A threonine on an exposed strand is the landmark of this site, offering a binder both its backbone and its hydroxyl for hydrogen bonds. It belongs to the target, the peptidase propeptide and YPEB domain-containing protein of Roseibium suaedae.

Target sequence, possibly a single domain of the protein: MQMAKADDDDHERARRAVETEQVRPLAEILAKVRPSLPGRIIGTEFEEDDGRYIYEFKVISPNGRLRELHVDATSGEILSEEDD

Starting minibinder, 80 residues: SPPFRDIGINLRMEDGLIKVDVKISVNGEVIEESTKSFRTVDEAVAHIRRVMEGRGADVYLTNNDLRLAELHERVVELIL

In silico complex, binder last:
Amino acid sequence: MQMAKADDDDHERARRAVETEQVRPLAEILAKVRPSLPGRIIGTEFEEDDGRYIYEFKVISPNGRLRELHVDATSGEILSEEDD
Amino acid sequence: SPPFRDIGINLRMEDGLIKVDVKISVNGEVIEESTKSFRTVDEAVAHIRRVMEGRGADVYLTNNDLRLAELHERVVELIL
Repeated sequence: MQMAKADDDDHERARRAVETEQVRPLAEILAKVRPSLPGRIIGTEFEEDDGRYIYEFKVISPNGRLRELHVDATSGEILSEEDD
Repeated sequence: SPPFRDIGINLRMEDGLIKVDVKISVNGEVIEESTKSFRTVDEAVAHIRRVMEGRGADVYLTNNDLRLAELHERVVELIL
């Protein structure tokens, strides 16, 4: 039973993780990844899995393809990039 | 050192309206929460800009609804 409800809980967990210095602020992550993205960032989600924090970005490329980028929220490294 | 100020912004669609959820925190304590509804992206952006206007807050954004792609992109521009 998931009680961590909706997007409200996700961004609040991101805030707390930055407050406790477990992850980098979103602005730093965006600045780091934006120059290497071939497209526009149109969605953001934040996930926590066993103490690992991941930003998921939806990116739409110039040719209209939707891609999903997974970024380690602690290191700022791109973990994967997938076609949607 | 100055207090940590955080602004959490969540975007969603509900009943054909854009919903903007905002939580403002200072040093880990939420001091303001709101949900506002808008019919247009321009109105939502104006609201978010006003929420962010001022000083030194870390901003957090979430959106998983592709219908809000334009709004999300414009908010990313405000954050950067």

All structures and binding outcomes here are computed, not measured.

At the start, binder N63 and H72 hydrogen-bond to that threonine, target T44. The binder's sheet meets the target helix bearing H11, A14, R15 and V18, while its second helix and tail lie against target R40, I42, A27 and L30. Each mutant is made from the best design so far, called the current lead, and its edits carry forward only if it takes over that role.

## Mutant 1

Are D58S and Y60M together likely to hurt the interaction with the target?

Result: No, they are predicted to help, and this mutant becomes the current lead. On the binder's fourth strand, Y60 rests against target A14, R15 and V18, whereas M60 keeps A14 and reaches L26, F46 and Y55. Position 58 only grazes the target either way. Flexible methionine may fit this hydrophobic patch better, though neither edit is tested alone.

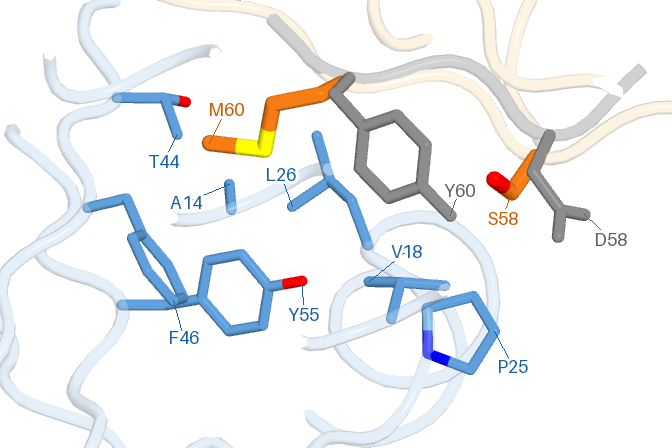
Y60M and D58S near target A14, V18, P25, L26, F46 and Y55, with old side chains gray, new ones orange and target residues blue. The close-ups each come from a single predicted structure, whose polar contacts are dashed; the text counts only contacts that most of the models share.

## Mutant 2

How does L80F stack up against the current lead?

Result: Far behind in predicted binding. The binder's last residue touches target L30, A31 and R34 as either leucine or phenylalanine, so the contacts do not explain the drop. The rigid ring may fit this helix surface less well.

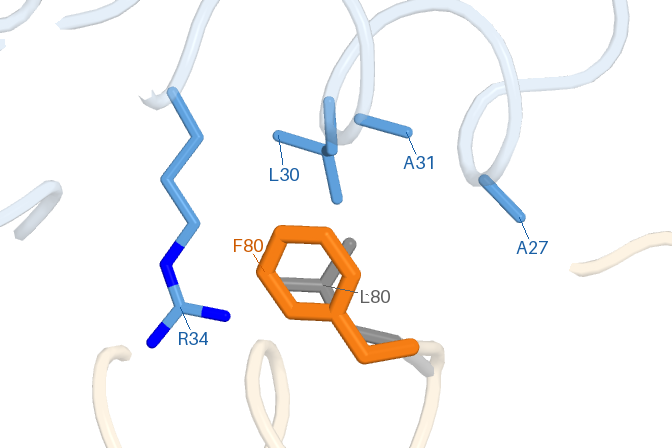
L80F beside target A27, L30, A31 and R34.

## Mutant 3

Consider H72L. Does it raise, lower or preserve binding?

Result: It lowers predicted binding sharply. From the binder's second helix, H72 lies against target I41, I42 and G43 and hydrogen-bonds to that strand's backbone and to T44. The mutant cannot be placed reliably on the target, plausibly in part because a leucine side chain can make none of those bonds.

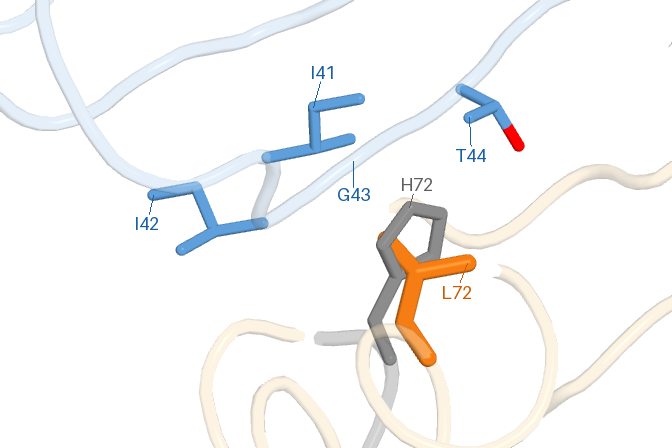
H72L beside target I41, I42, G43 and T44.

## Mutant 4

Is G28Y likely to hurt the interaction?

Result: Yes, it is predicted to hurt. The binder's loop glycine only brushes target R15 and E19, while tyrosine settles against E19. Added contact does not explain a loss, but the loop may need glycine's backbone freedom.

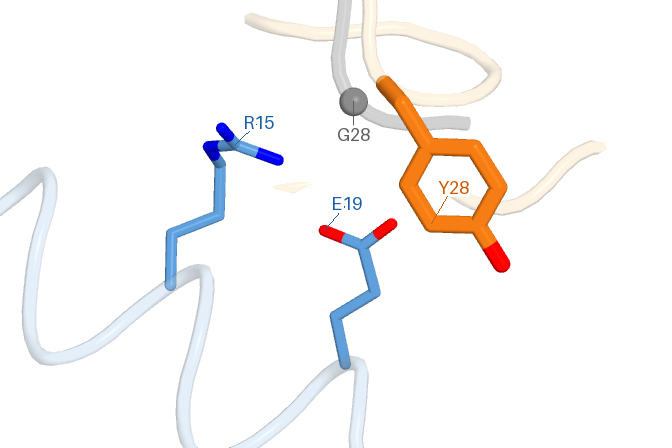
G28Y near target R15 and E19.

## Mutant 5

How does M60S with E73Y compare with the current lead?

Result: Far behind in modelled binding, with no dependable bound arrangement. Serine is probably too small and polar to replace M60 against target L26, F46 and Y55. On the binder's second helix, tyrosine lacks the charge for E73's salt bridge to target R40. Either change could be responsible.

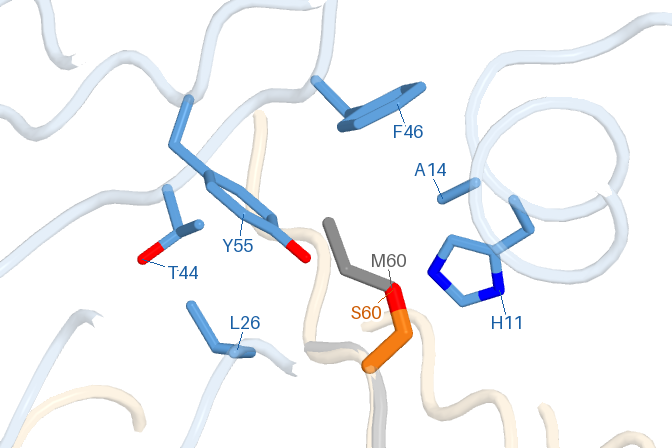
M60S, laid onto the earlier design's pose, near target A14, L26, F46 and Y55.

## Mutant 6

Take I79K with L80V. Does the pair raise, lower or preserve binding?

Result: It greatly lowers predicted binding and leaves the binder's placement uncertain. In the current lead, I79 and L80 together cover target A27, L30, A31 and R34. Adding a charge at one position and shortening the other probably spoils this largely hydrophobic contact.

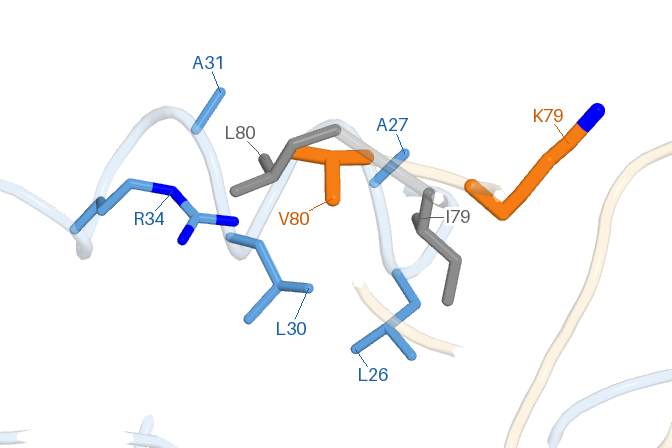
I79K and L80V beside target A27, L30, A31 and R34.

## Mutant 7

Would L66E hurt the interaction?

Result: No, predicted binding stays about the same, and the edit is not kept. The binder's loop leucine touches the target's own L66. Glutamate instead lies against target K58 but also near target D84, so attraction and repulsion may roughly cancel.

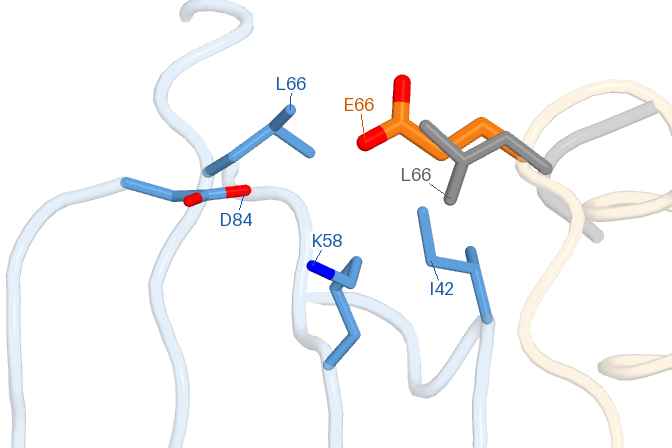
Binder L66E among target I42, K58, L66 and D84.

## Mutant 8

Where does M60L with E73D stand against the current lead?

Result: Behind it in predicted binding. Binder L60 keeps target A14 and Y55 and adds H11, but misses L26 and F46. Binder D73 retains the salt bridge to target R40 without glutamate's packing. Both replacements have less reach, which may outweigh a new contact between binder L66 and target I42.

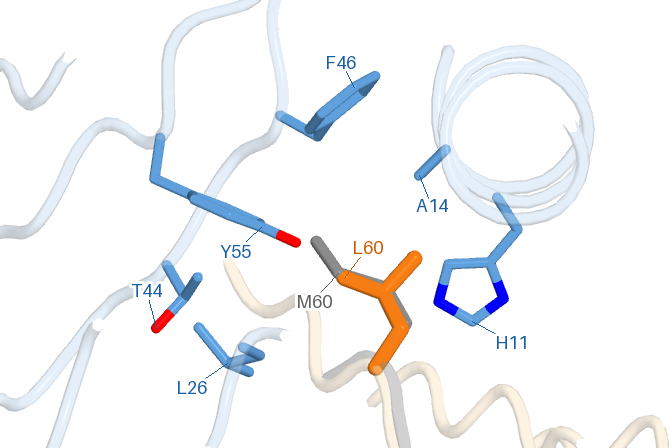
M60L near target H11, A14, L26, F46 and Y55.

## Mutant 9

Does L61G raise, lower or preserve binding?

Result: It lowers computed binding steeply. L61, on the binder's fourth strand, hardly meets the target, yet with glycine the binder shifts. G61 gains a backbone hydrogen bond to target T44 while binder N63 loses its own, and binder T62 stops packing against target H11. Leucine may help hold this strand in shape.

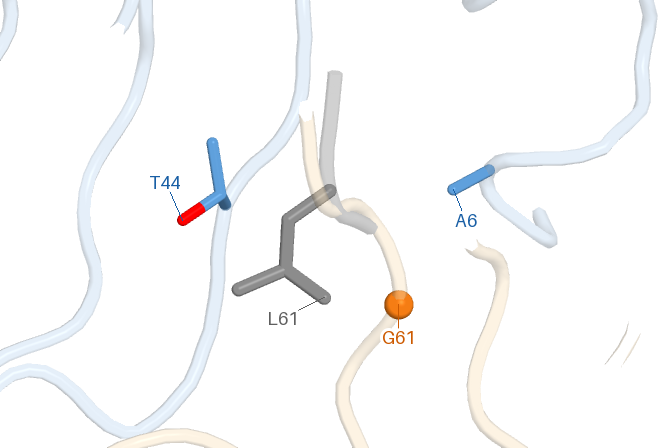
L61G near target A6 and T44, with the old binder laid onto the new pose.

## Mutant 10

Is S58E likely to weaken the interaction?

Result: Yes, weaker binding is predicted. Serine on the binder's fourth strand skims target V18 and P25, while glutamate presses against P25. An acid may be unwelcome beside these nonpolar residues, consistent with the removal of D58 in mutant 1.

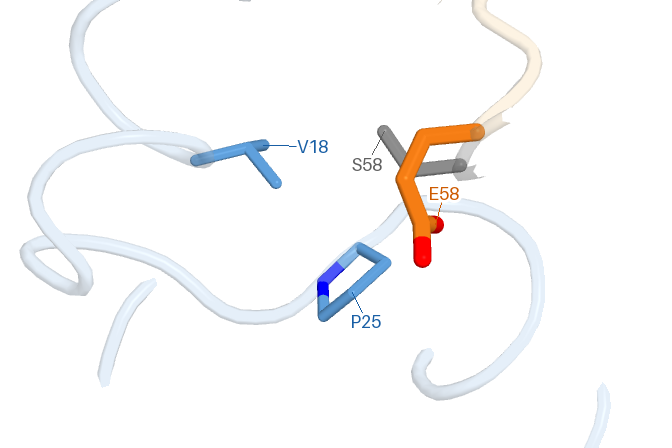
S58E beside target V18 and P25.

## Mutant 11

How does K23R with K36R stack up against the current lead?

Result: Ahead in predicted binding, so it becomes the current lead. On the binder's second strand, position 23 trades a salt bridge with target E12 for packing against target M3. Position 36, on the third strand, has no lasting target contact before or after. The contacts do not clearly explain the gain or assign it to either edit.

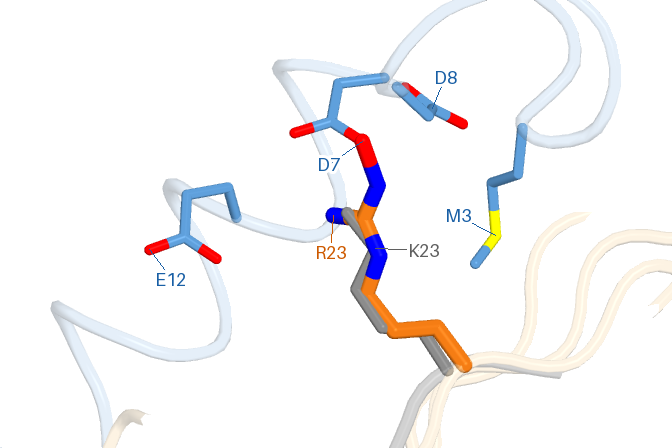
K23R near target M3, D7, D8 and E12.

## Mutant 12

Consider N63T. Does binding rise, fall or hold?

Result: It is predicted to fall. This fourth-strand binder position keeps its backbone pairing with target T44 but loses its side-chain hydrogen bond to the backbone of target I42. Binder T62 also loses its bond to target H11. Threonine is probably too short to stand in for asparagine's amide.

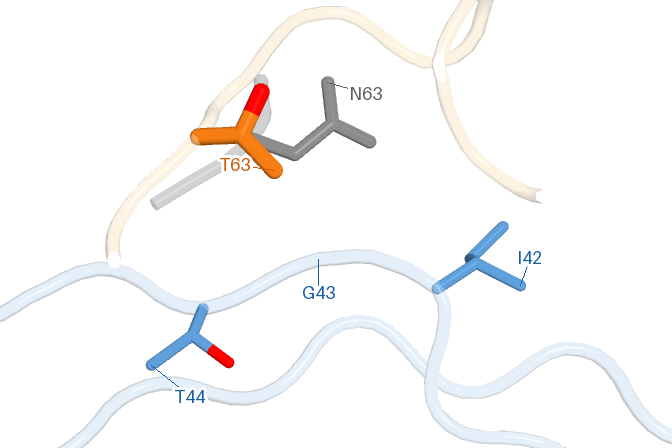
N63T beside target I42, G43 and T44.

## Mutant 13

Is D6W likely to hurt the interaction?

Result: No, it is predicted to help greatly, and this mutant becomes the current lead. On the binder's first strand, aspartate touches only target R15, whereas tryptophan spans A14, R15 and V18. Binder F4 also gains target V18 and E19, although binder M60 gives up A14. The broad ring probably buries the nonpolar face of this helix as a small acid cannot.

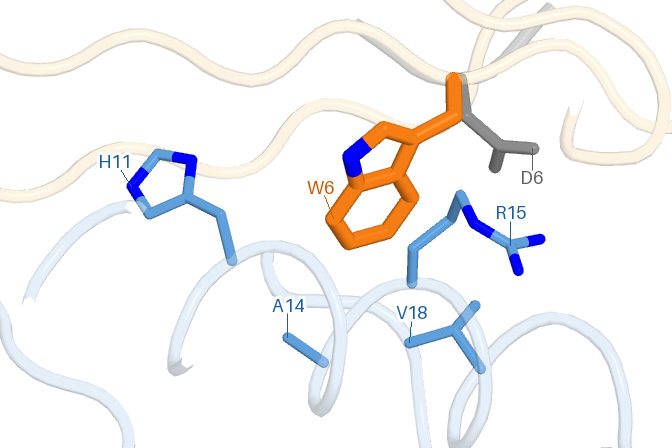
D6W beside target H11, A14, R15 and V18.

## Mutant 14

How does G8F with H72Y fare against the current lead?

Result: Far behind in predicted binding. On the binder's first strand, F8 rests on target H11, which glycine scarcely reaches. Binder Y72 keeps histidine's packing and its bond to target T44, but loses the bond to the target G43 backbone. Elsewhere, binder T62 and E73 lose packing against target H11 and R40, respectively. Either larger side chain may disturb the fit.

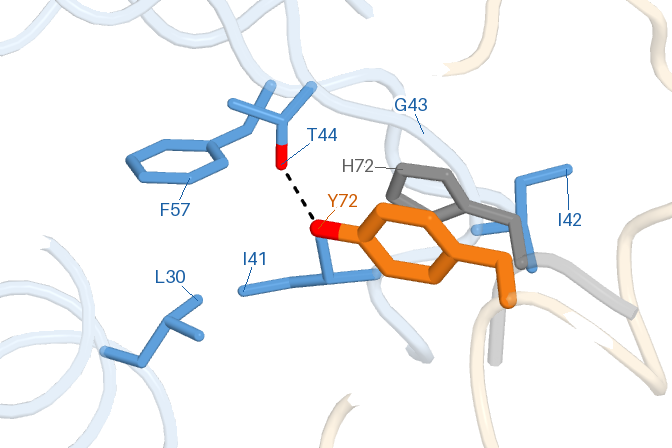
H72Y near target L30, I41, I42, G43, T44 and F57.

## Mutant 15

Do L61F and N63T together raise, lower or preserve binding?

Result: They lower modelled binding. Binder F61 makes fuller contact with target L26 than leucine does, but T63 again lacks the bond to target I42, and binder V76 leaves target L30. N63T alone is unfavorable in mutant 12, so it may account for this loss too.

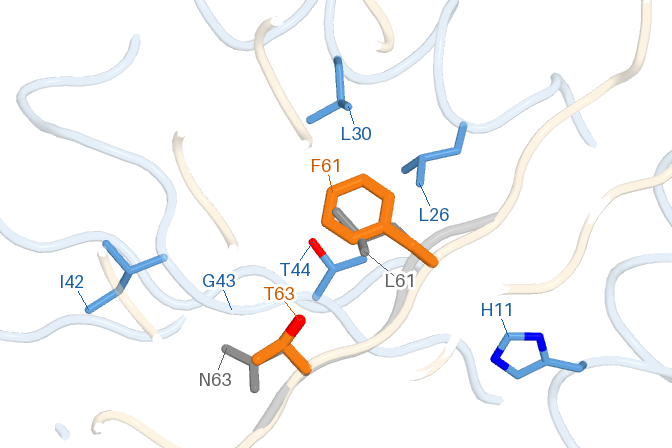
L61F and N63T near target L26, L30, I42 and T44.

## Mutant 16

Would R12Y with R23K hurt the interaction?

Result: No, predicted binding is about unchanged, and the current lead stays. Binder position 12, on the first strand, only grazes target Q2 either way. At position 23, arginine now touches target M1 and forms a salt bridge with target D8, and lysine keeps just the bridge. Either positive side chain may therefore suffice.

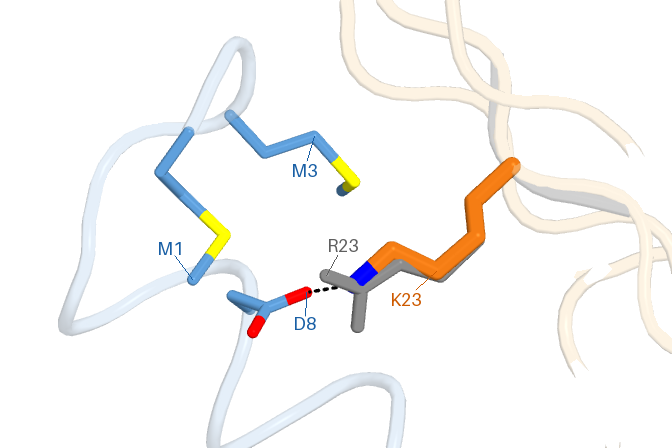
R23K near target M1, M3 and D8.

## Mutant 17

How does W6F with N64D measure up to the current lead?

Result: Roughly level in predicted binding, and neither edit is kept. Binder F6 holds target A14 and R15 but not V18. In the loop after the fourth strand, D64 loses asparagine's hydrogen bond to target E45 and puts negative charge near target D7 and E45. Binder N63 also loses its pairing with target T44. New packing by binder M60 against target A14 and E45 may partly compensate.

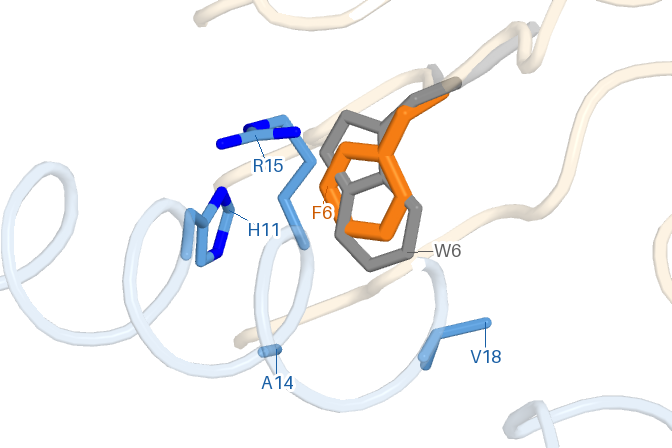
W6F beside target H11, A14, R15 and V18.

## Mutant 18

Consider N63L with L80F. Is binding raised, lowered or preserved?

Result: Predicted binding is much lower. Binder L63 cannot make asparagine's hydrogen bond to target I42, and binder N64 and H72 lose bonds to target E45 and G43, respectively. Binder F80 keeps target L30 and A31 and adds R34. L80F alone is very costly in mutant 2, so the share due to N63L is unclear.

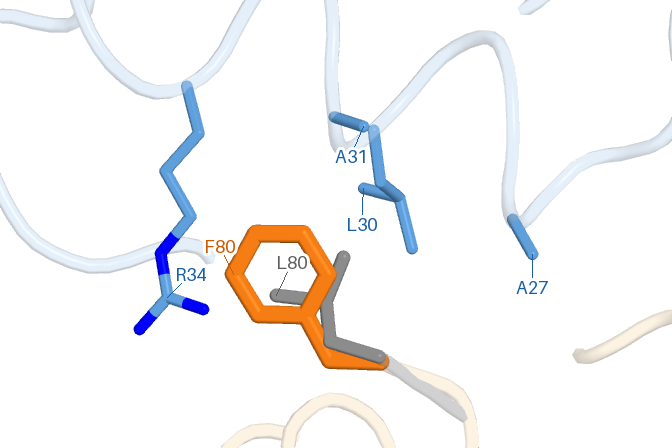
L80F near target A27, L30, A31 and R34.

## Mutant 19

Are E33F and H72L together likely to hurt the interaction?

Result: Yes, they are expected to hurt. On the binder's third strand, position 33 moves from target M1 to Q2 and M3. Binder L72 still covers target I41 through T44, but without histidine's hydrogen bonds, and binder N63 and N64 lose their side-chain bonds too. Alongside mutant 3, this suggests that packing alone is insufficient at position 72.

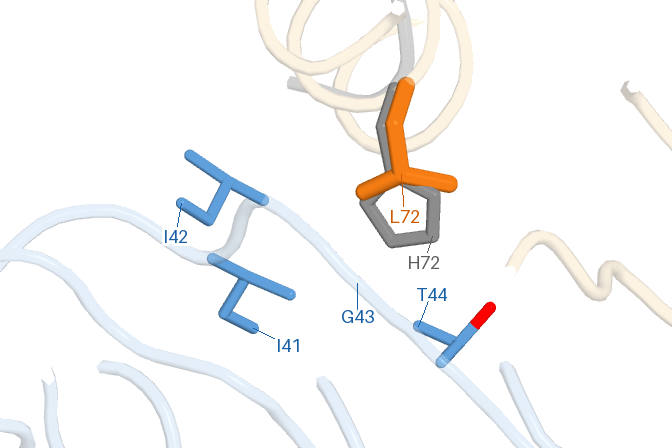
H72L against target I41, I42, G43 and T44.

## What this target wants

The best design is mutant 13, which carries D6W, K23R, K36R, D58S and Y60M. It is predicted to bind far better than the start, with a confidently modelled interface.

Final sequence: SPPFRWIGINLRMEDGLIKVDVRISVNGEVIEESTRSFRTVDEAVAHIRRVMEGRGASVMLTNNDLRLAELHERVVELIL

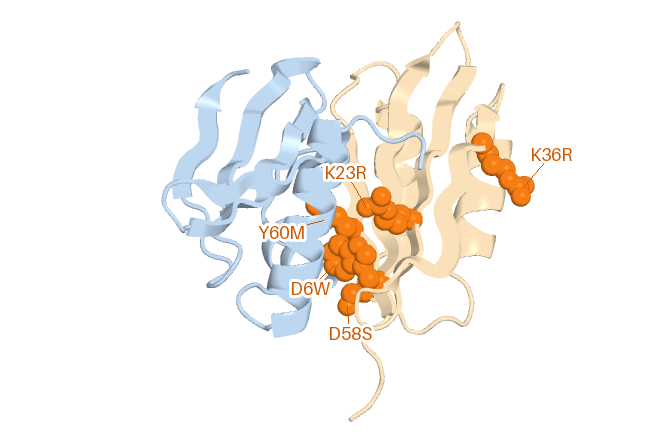
The whole final complex, with the target pale blue, the binder pale orange and side chains that differ from the start as orange spheres.

The predictions favor a polar center on the target strand from I41 to T44. Histidine at binder position 72 and asparagine at 63 hydrogen-bond to its backbone, and every mutant replacing either falls behind.

Around that center, they favor well-fitted hydrophobic side chains. An aromatic at binder position 6 covers target A14 and R15, with tryptophan also reaching V18. Methionine at 60 meets target F46 and Y55, while binder I79 and L80 cover the helix around target L30. Binder E73 and a positive residue at 23 add salt bridges to target R40 and D8, respectively.

The predictions argue against an acid at binder position 58, phenylalanine at 80, glycine at 61 and tyrosine in place of loop G28. Extra contact alone is a poor guide, and even residues that hardly meet the target can matter to predicted binding.